# Point changes in a minibinder against an HTH arsR-type domain-containing protein

The target was an HTH arsR-type domain-containing protein from Bacillota.

Target sequence: MNETEILETLVEEFKALGDKTRLRIISLIRNQELCVCDLTEVLEISQPGVSQHMRRLRQSGLVKERRGGQWTYYSLNDENPFMEIILPLIPVIQEDEKRLQEFREGKEKARRMLNEC

Starting binder: SITAEEFKAAFEAIPDSDLAELARQGIQEGEEEAGEEPTEEEMQALVRLFVPMFKAVYLKILAKMQQ

The predicted pose of the binder on its target:
Amino acid sequence: MNETEILETLVEEFKALGDKTRLRIISLIRNQELCVCDLTEVLEISQPGVSQHMRRLRQSGLVKERRGGQWTYYSLNDENPFMEIILPLIPVIQEDEKRLQEFREGKEKARRMLNEC
Amino acid sequence: SITAEEFKAAFEAIPDSDLAELARQGIQEGEEEAGEEPTEEEMQALVRLFVPMFKAVYLKILAKMQQ
């Protein structure tokens, strides 16, 4: 990749991170895959809003997606060296992690209720 | 093309205040795409994250140029 292409890639990567919501998404998926429903719940934005942010992050090469049955799951693109460089500088957001934990616990309780039926 | 010494001199001549302004400008441009507007407090927090990120990326680029 020549110098111009390297600079253009870096500009797009930094632009993708230049948004509070996208930084929260990166922080939430740093160690785990999340689906669109996890993200809508924790971030309190619409599903189309989440999808738009994820498209922006995917197009810049920062995240990848995987289809798992009916759901799309999002994770960091661990092959992108830019992510290795900047991820240690992105803080874990405790309020978001607490919301995610509470949401996942509610999903687990609902699953157990269905199994009892 | 630019040498490692020229790149180093150019980047290290940029004061942190200029890096912070560049970060602010880039965040404002990204905001137009997403339709979200950070508060001034949120903007300052984003800028404080971006300046070290610029420096971390700069150091990696410089190290590759010197190989």

All structures and effects on binding here were computed rather than measured, so treat them as a prediction model's plausible guesses.

## Phe54 to Tyr

Changing binder Phe54 to Tyr left computed binding about the same. Both rings, on helix 3, rested against target Phe14, and the added hydroxyl apparently neither helped nor interfered. The starting binder remained the template, the design on which the next mutant was built.

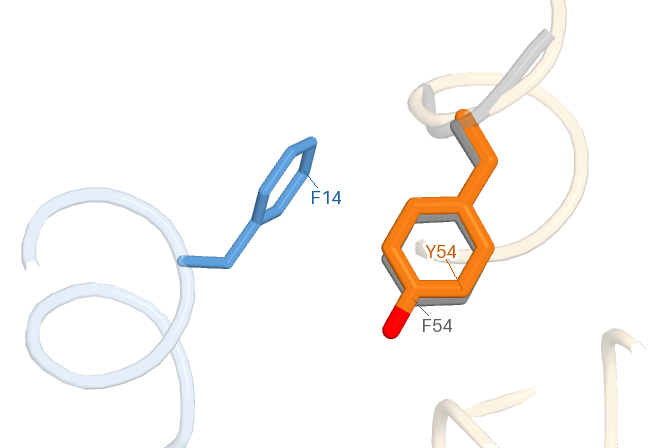
Phe54 to Tyr beside target Phe14, with the old side chain in gray, the new one in orange and target residues in blue. Here and below, any dashes link polar atoms that lie close in one sampled model; a bond that most other predictions lack is treated as absent in the text.

## Phe50 to Trp

The Phe50 to Trp mutant was a far poorer predicted binder. Phe50, on helix 3, had nestled against target Phe14, Leu17 and Gly18. With Trp, the binder could not be placed reliably, so there were no new contacts to compare. The larger indole may simply have overfilled the site.

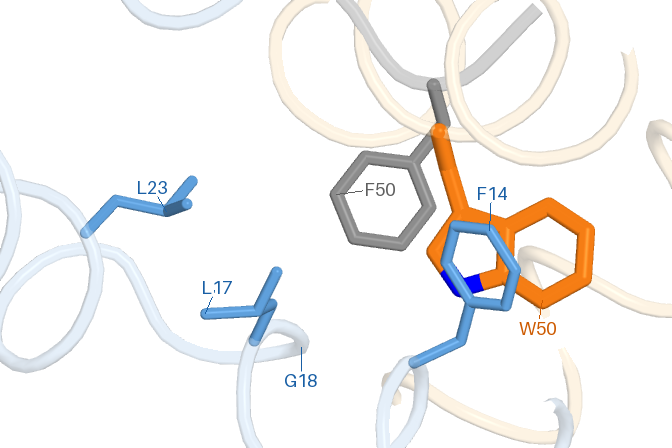
Phe50 to Trp, with target Phe14, Leu17, Gly18 and Leu23.

## Glu31 to Ser

Glu31 to Ser, on helix 2, was expected to enhance affinity. Glu had only grazed Gly18 in a target loop, whereas Ser hydrogen-bonded to that residue's backbone through both its own backbone and its side chain. Glycine leaves its backbone accessible, which probably suited a short hydroxyl side chain better than a long, charged one. This mutant became the template.

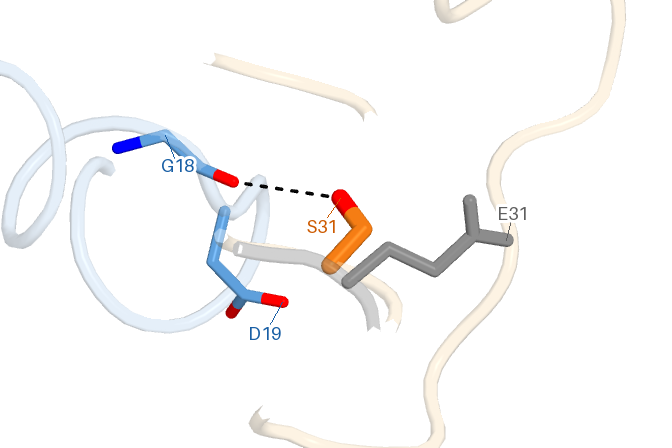
Glu31 to Ser near target Gly18 and Asp19.

## Gly26 to Leu

With Gly26 changed to Leu, computed binding went up sharply. This helix 2 position had made no lasting contact with the target, but Leu lay against target Lys15. Binder Glu29 also settled against Lys15 and binder Met53 reached target Ile90, while binder Glu36 lost hydrogen bonds to target Thr21 and His53.

Leu plausibly covered the hydrocarbon part of the lysine, and replacing a flexible glycine may also have steadied the helix. The template now carried both Ser31 and Leu26.

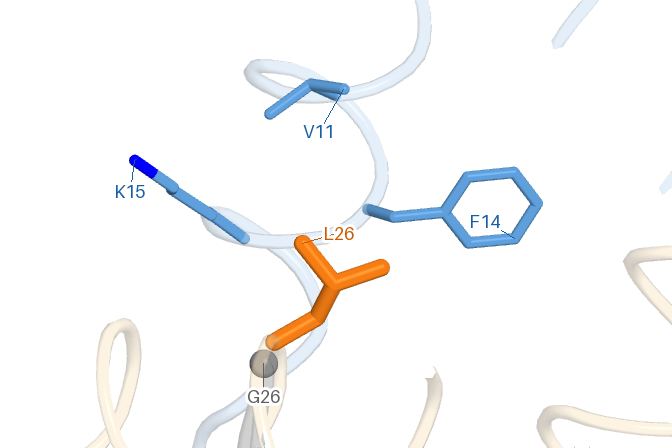
Gly26 to Leu, with target Val11, Phe14 and Lys15.

## Gly30 to Trp

Gly30 to Trp was predicted to diminish binding severely. Gly30, on helix 2, had made a backbone hydrogen bond to target Arg22, and Trp instead leaned on target Phe14 and Lys15. Despite some gains elsewhere, binder Leu26 and Glu29 lost their packing against Lys15, and binder Ile27 left target Gly18. The rigid ring seemed to gain its contacts at its neighbours' expense, and the template kept Gly.

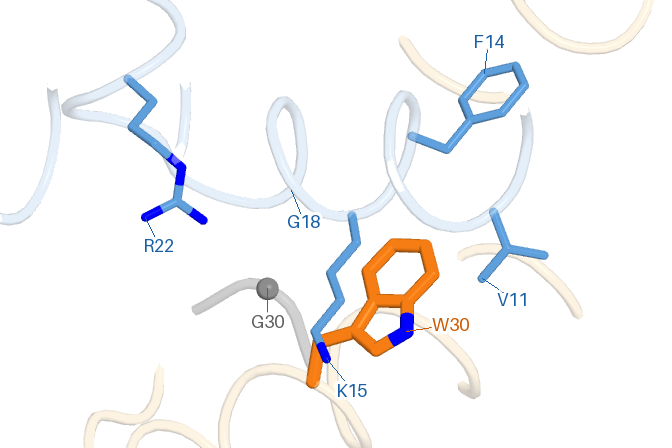
Gly30 to Trp among target Val11, Phe14, Lys15, Gly18 and Arg22.

## Pro52 to Arg

Changing Pro52 to Arg made little difference to predicted affinity and was not kept. On helix 3, Pro had only brushed target Leu89, and Arg made fuller contact with it. Other contacts came and went, with binder Leu49 trading target Pro91 for Leu23 and Leu89, so gains and losses may have cancelled.

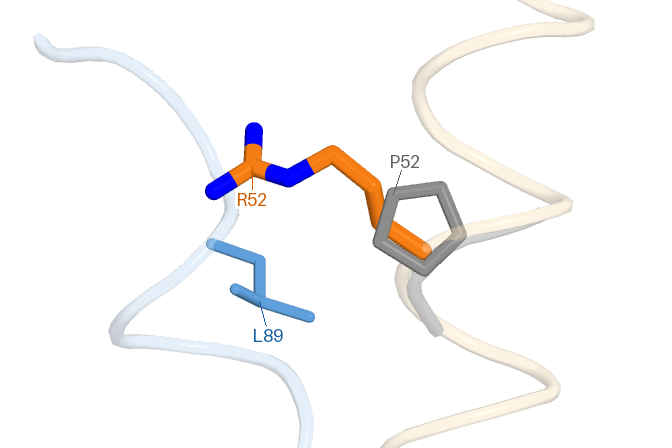
Pro52 to Arg beside target Leu89.

## Met53 to Ile

Computed binding went down steeply when Met53 was changed to Ile. From helix 3, Met had reached a hydrophobic cluster of target Phe14, Ile86, Leu89 and Ile90. Ile kept all but Ile90, and binder Phe50 lost target Gly18, although binder Phe7 gained contacts. Flexible Met probably threaded into space that the shorter, beta-branched Ile could not fill.

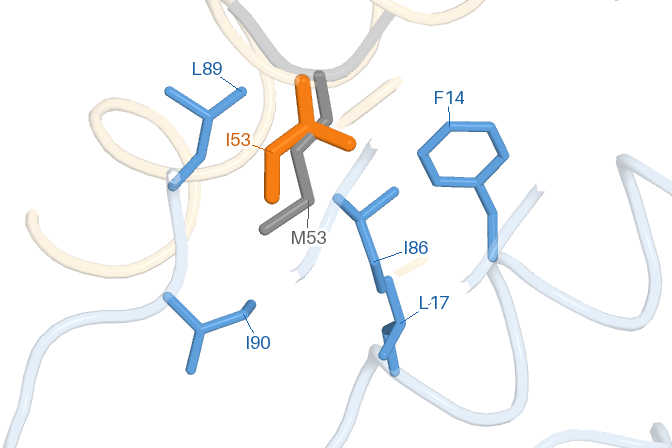
Met53 to Ile, with target Phe14, Leu17, Ile86, Leu89 and Ile90.

## Gly30 to Glu

The Gly30 to Glu mutant was about as good a predicted binder as the template, which stayed unchanged. In place of glycine's backbone hydrogen bond to target Arg22, Glu formed salt bridges with target Arg22 and Arg56 and touched Lys15. However, binder Ser31 lost its hydrogen bonds to target Gly18, perhaps offsetting the charge pairing. The position apparently tolerated a flexible acid much better than a bulky ring.

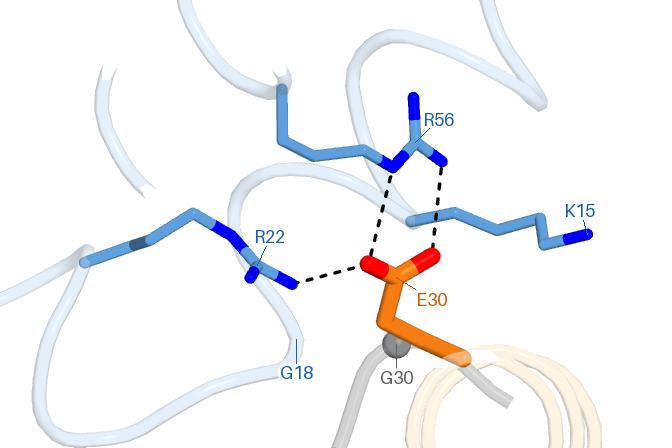
Gly30 to Glu, with target Lys15, Gly18, Arg22 and Arg56.

## Ile27 to Leu

Ile27 to Leu, on helix 2, was expected to reduce affinity greatly. Both isomers sat against target Gly18. Packing was lost between binder Glu29 and target Lys15 and between binder Met53 and target Ile90, but other contacts appeared, and these shifts did not clearly explain so large a drop. The exact branching of Ile may have mattered for the fit.

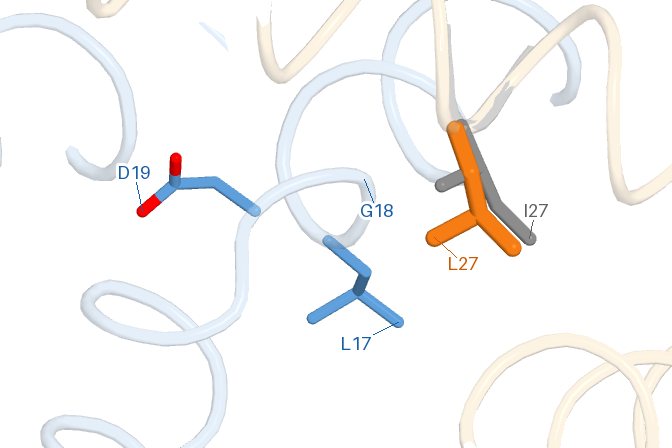
Ile27 to Leu near target Leu17, Gly18 and Asp19.

## Lys60 to Ala

Changing Lys60 to Ala gave a poorer predicted binder. Either residue touched target Ile85 from helix 3, though the mutant lost the contact between binder Met53 and target Ile90. Lysine's long hydrocarbon stem probably covered Ile85 better than a methyl group could.

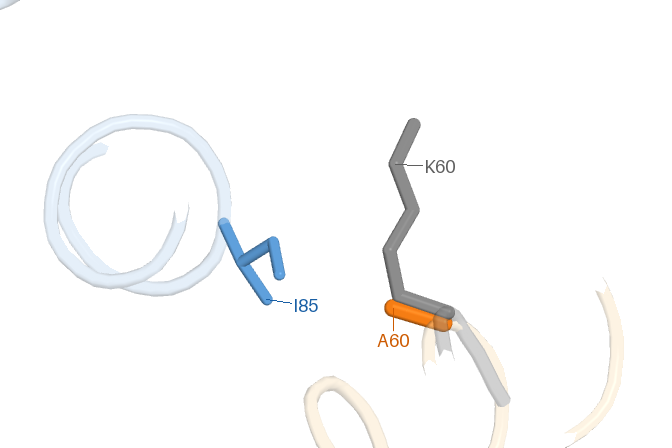
Lys60 to Ala beside target Ile85.

## Leu46 to Lys

Leu46 to Lys, on helix 3, was predicted to diminish binding. Leu had made only glancing contact with target Leu23, while Lys lay along target Lys20 and hydrogen-bonded to the backbone of target Gly18. Meanwhile, Gly18 lost its packing with binder Ile27 and Phe50 and its bond to the backbone of binder Ser31. The new bond seemingly displaced a better arrangement around that loop.

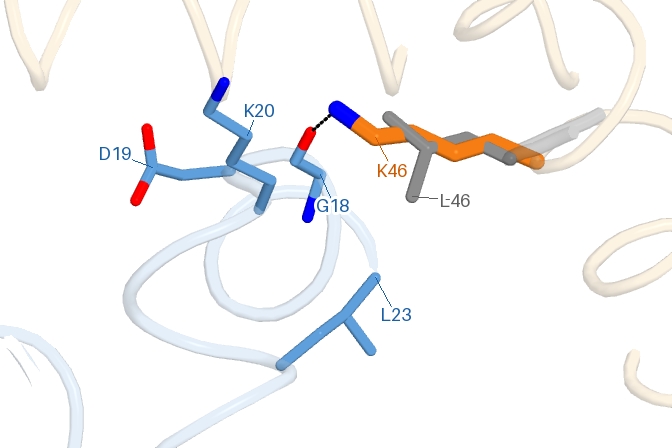
Leu46 to Lys, with target Gly18, Asp19, Lys20 and Leu23.

## Phe54 to Asn

With Phe54 changed to Asn, computed binding went down. Asn still met target Phe14, but a small polar amide was probably a poor substitute for a ring there. The binder's N-terminal region picked up contacts, while its Leu26 came away from target Lys15.

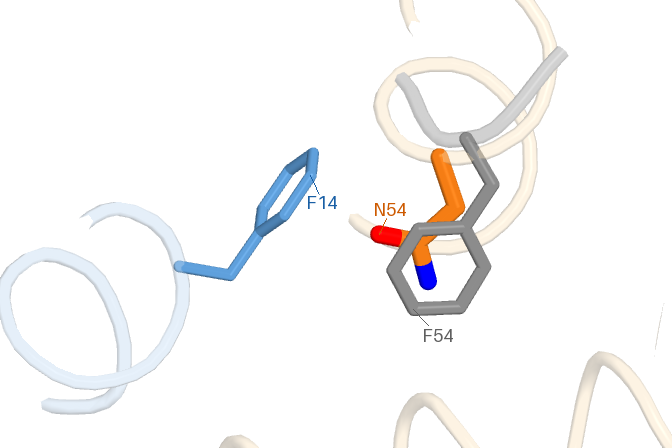
Phe54 to Asn beside target Phe14.

## Glu42 to Asp

Expected affinity held roughly steady for Glu42 to Asp, and the template kept Glu. Both acids formed a salt bridge from helix 3 to target Lys20, and Asp also rested against that residue. The flexible lysine could presumably accommodate either length.

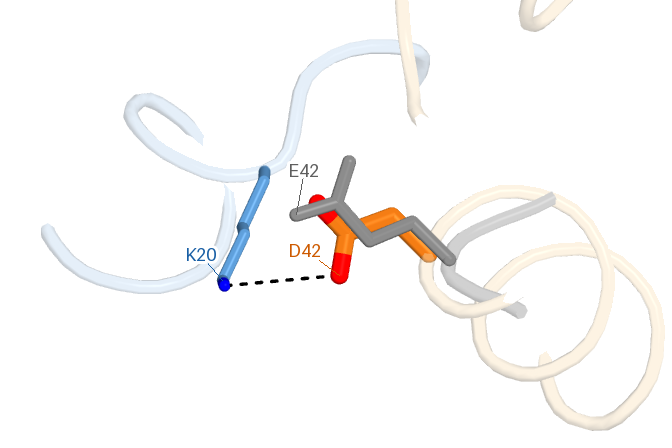
Glu42 to Asp beside target Lys20.

## Phe54 to Leu

The Phe54 to Leu mutant was a poorer predicted binder. Contact with target Phe14 persisted and the binder's N-terminal region gained contacts, but binder Leu26 lost target Lys15 and binder Met53 lost target Ile90. Since Tyr had been tolerated on the starting binder, whereas Asn and Leu both cost something here, the position appeared to need an aromatic ring and not just hydrophobicity.

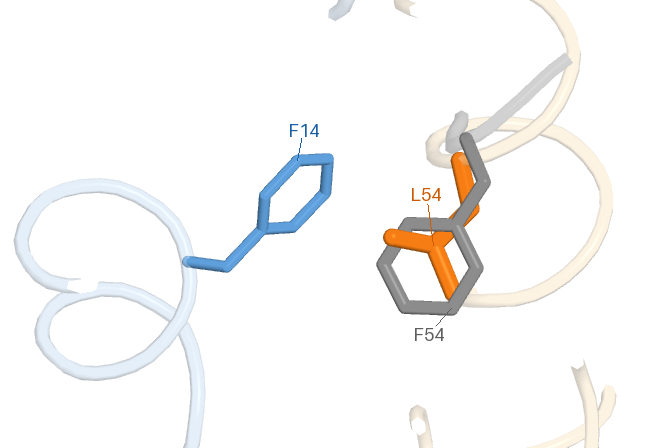
Phe54 to Leu beside target Phe14.

## Ile61 to Met

Changing Ile61 to Met had no clear effect on computed binding and was not carried forward. Late in helix 3, Ile had skimmed target Leu10, and Met only lightly touched target Ile6 and Leu10. The position was probably too peripheral for this swap to matter.

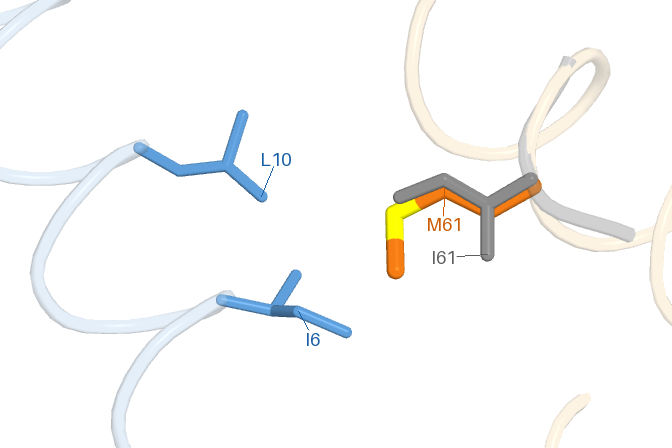
Ile61 to Met near target Ile6 and Leu10.

## Leu26 to Lys

Leu26 to Lys was expected to reduce affinity substantially. Leucine's packing against target Lys15 gave way to faint contacts with target Val11, Lys15 and Gly18. Lys15 also lost its salt bridge to binder Glu29 and paired with binder Glu33 instead. Lost hydrophobic cover and a positive charge next to the target lysine were the likely causes.

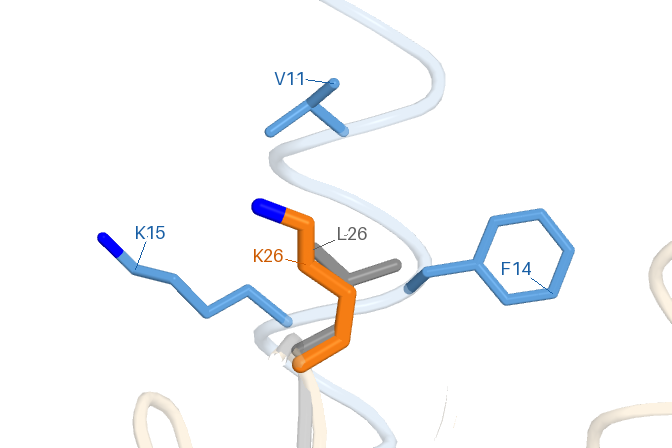
Leu26 to Lys, with target Val11, Phe14 and Lys15.

## Glu42 to Ile

Predicted binding was essentially unchanged by Glu42 to Ile, so the template stayed as it was. The salt bridge to target Lys20 was replaced by nonpolar contact with the same residue. Together with the Asp mutant, this suggested that the charge pair was dispensable.

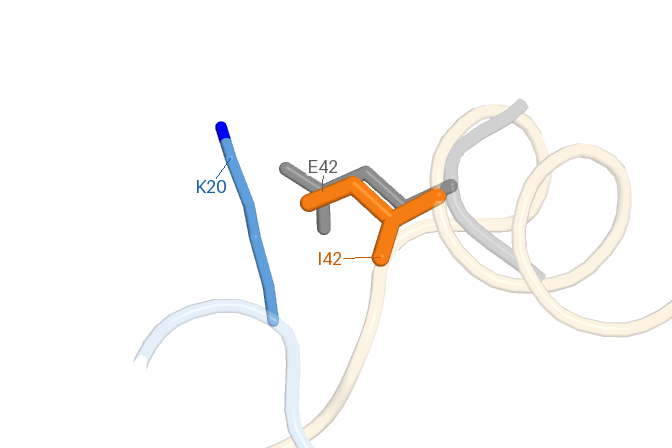
Glu42 to Ile beside target Lys20.

## The resulting design and what the predictions favored

The best design combined Glu31 to Ser with Gly26 to Leu. It was a far better predicted binder than the start, with a confidently modelled interface.

Final binder: SITAEEFKAAFEAIPDSDLAELARQLIQEGSEEAGEEPTEEEMQALVRLFVPMFKAVYLKILAKMQQ

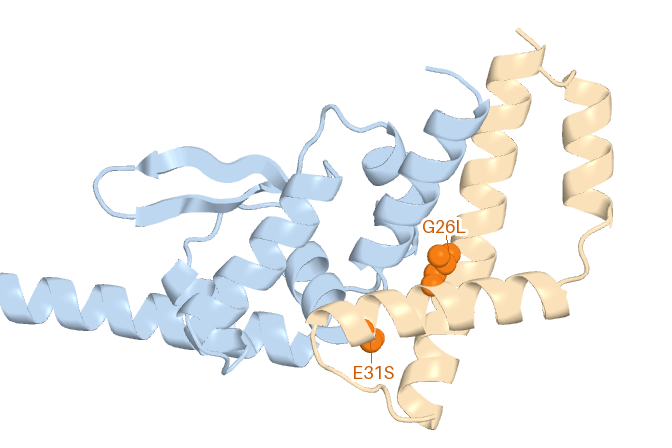
The whole final complex, with the target in pale blue, the binder in pale orange and the side chains that differ from the start as orange spheres.

On binder helix 3, the predictions favored a hydrophobic face centred on target Phe14: Phe at 50, flexible Met at 53 and an aromatic ring at 54. Binder Val57 also belonged to this face but was never varied, and the long Lys at 60 was preferred to Ala against target Ile85.

On helix 2, they favored Leu at 26 against target Lys15, Ile at 27 against target Gly18, and a small hydrogen-bonding Ser at 31 for that glycine's backbone. Binder position 30 accepted Gly or Glu, while 42, 52 and 61 tolerated the changes tried.

The predictions argued against Trp at binder positions 30 and 50, Lys at 26 and 46, and losing the ring at 54. They also strongly disfavored Leu at 27 and Ile at 53, where side-chain shape appeared to matter beyond hydrophobicity alone.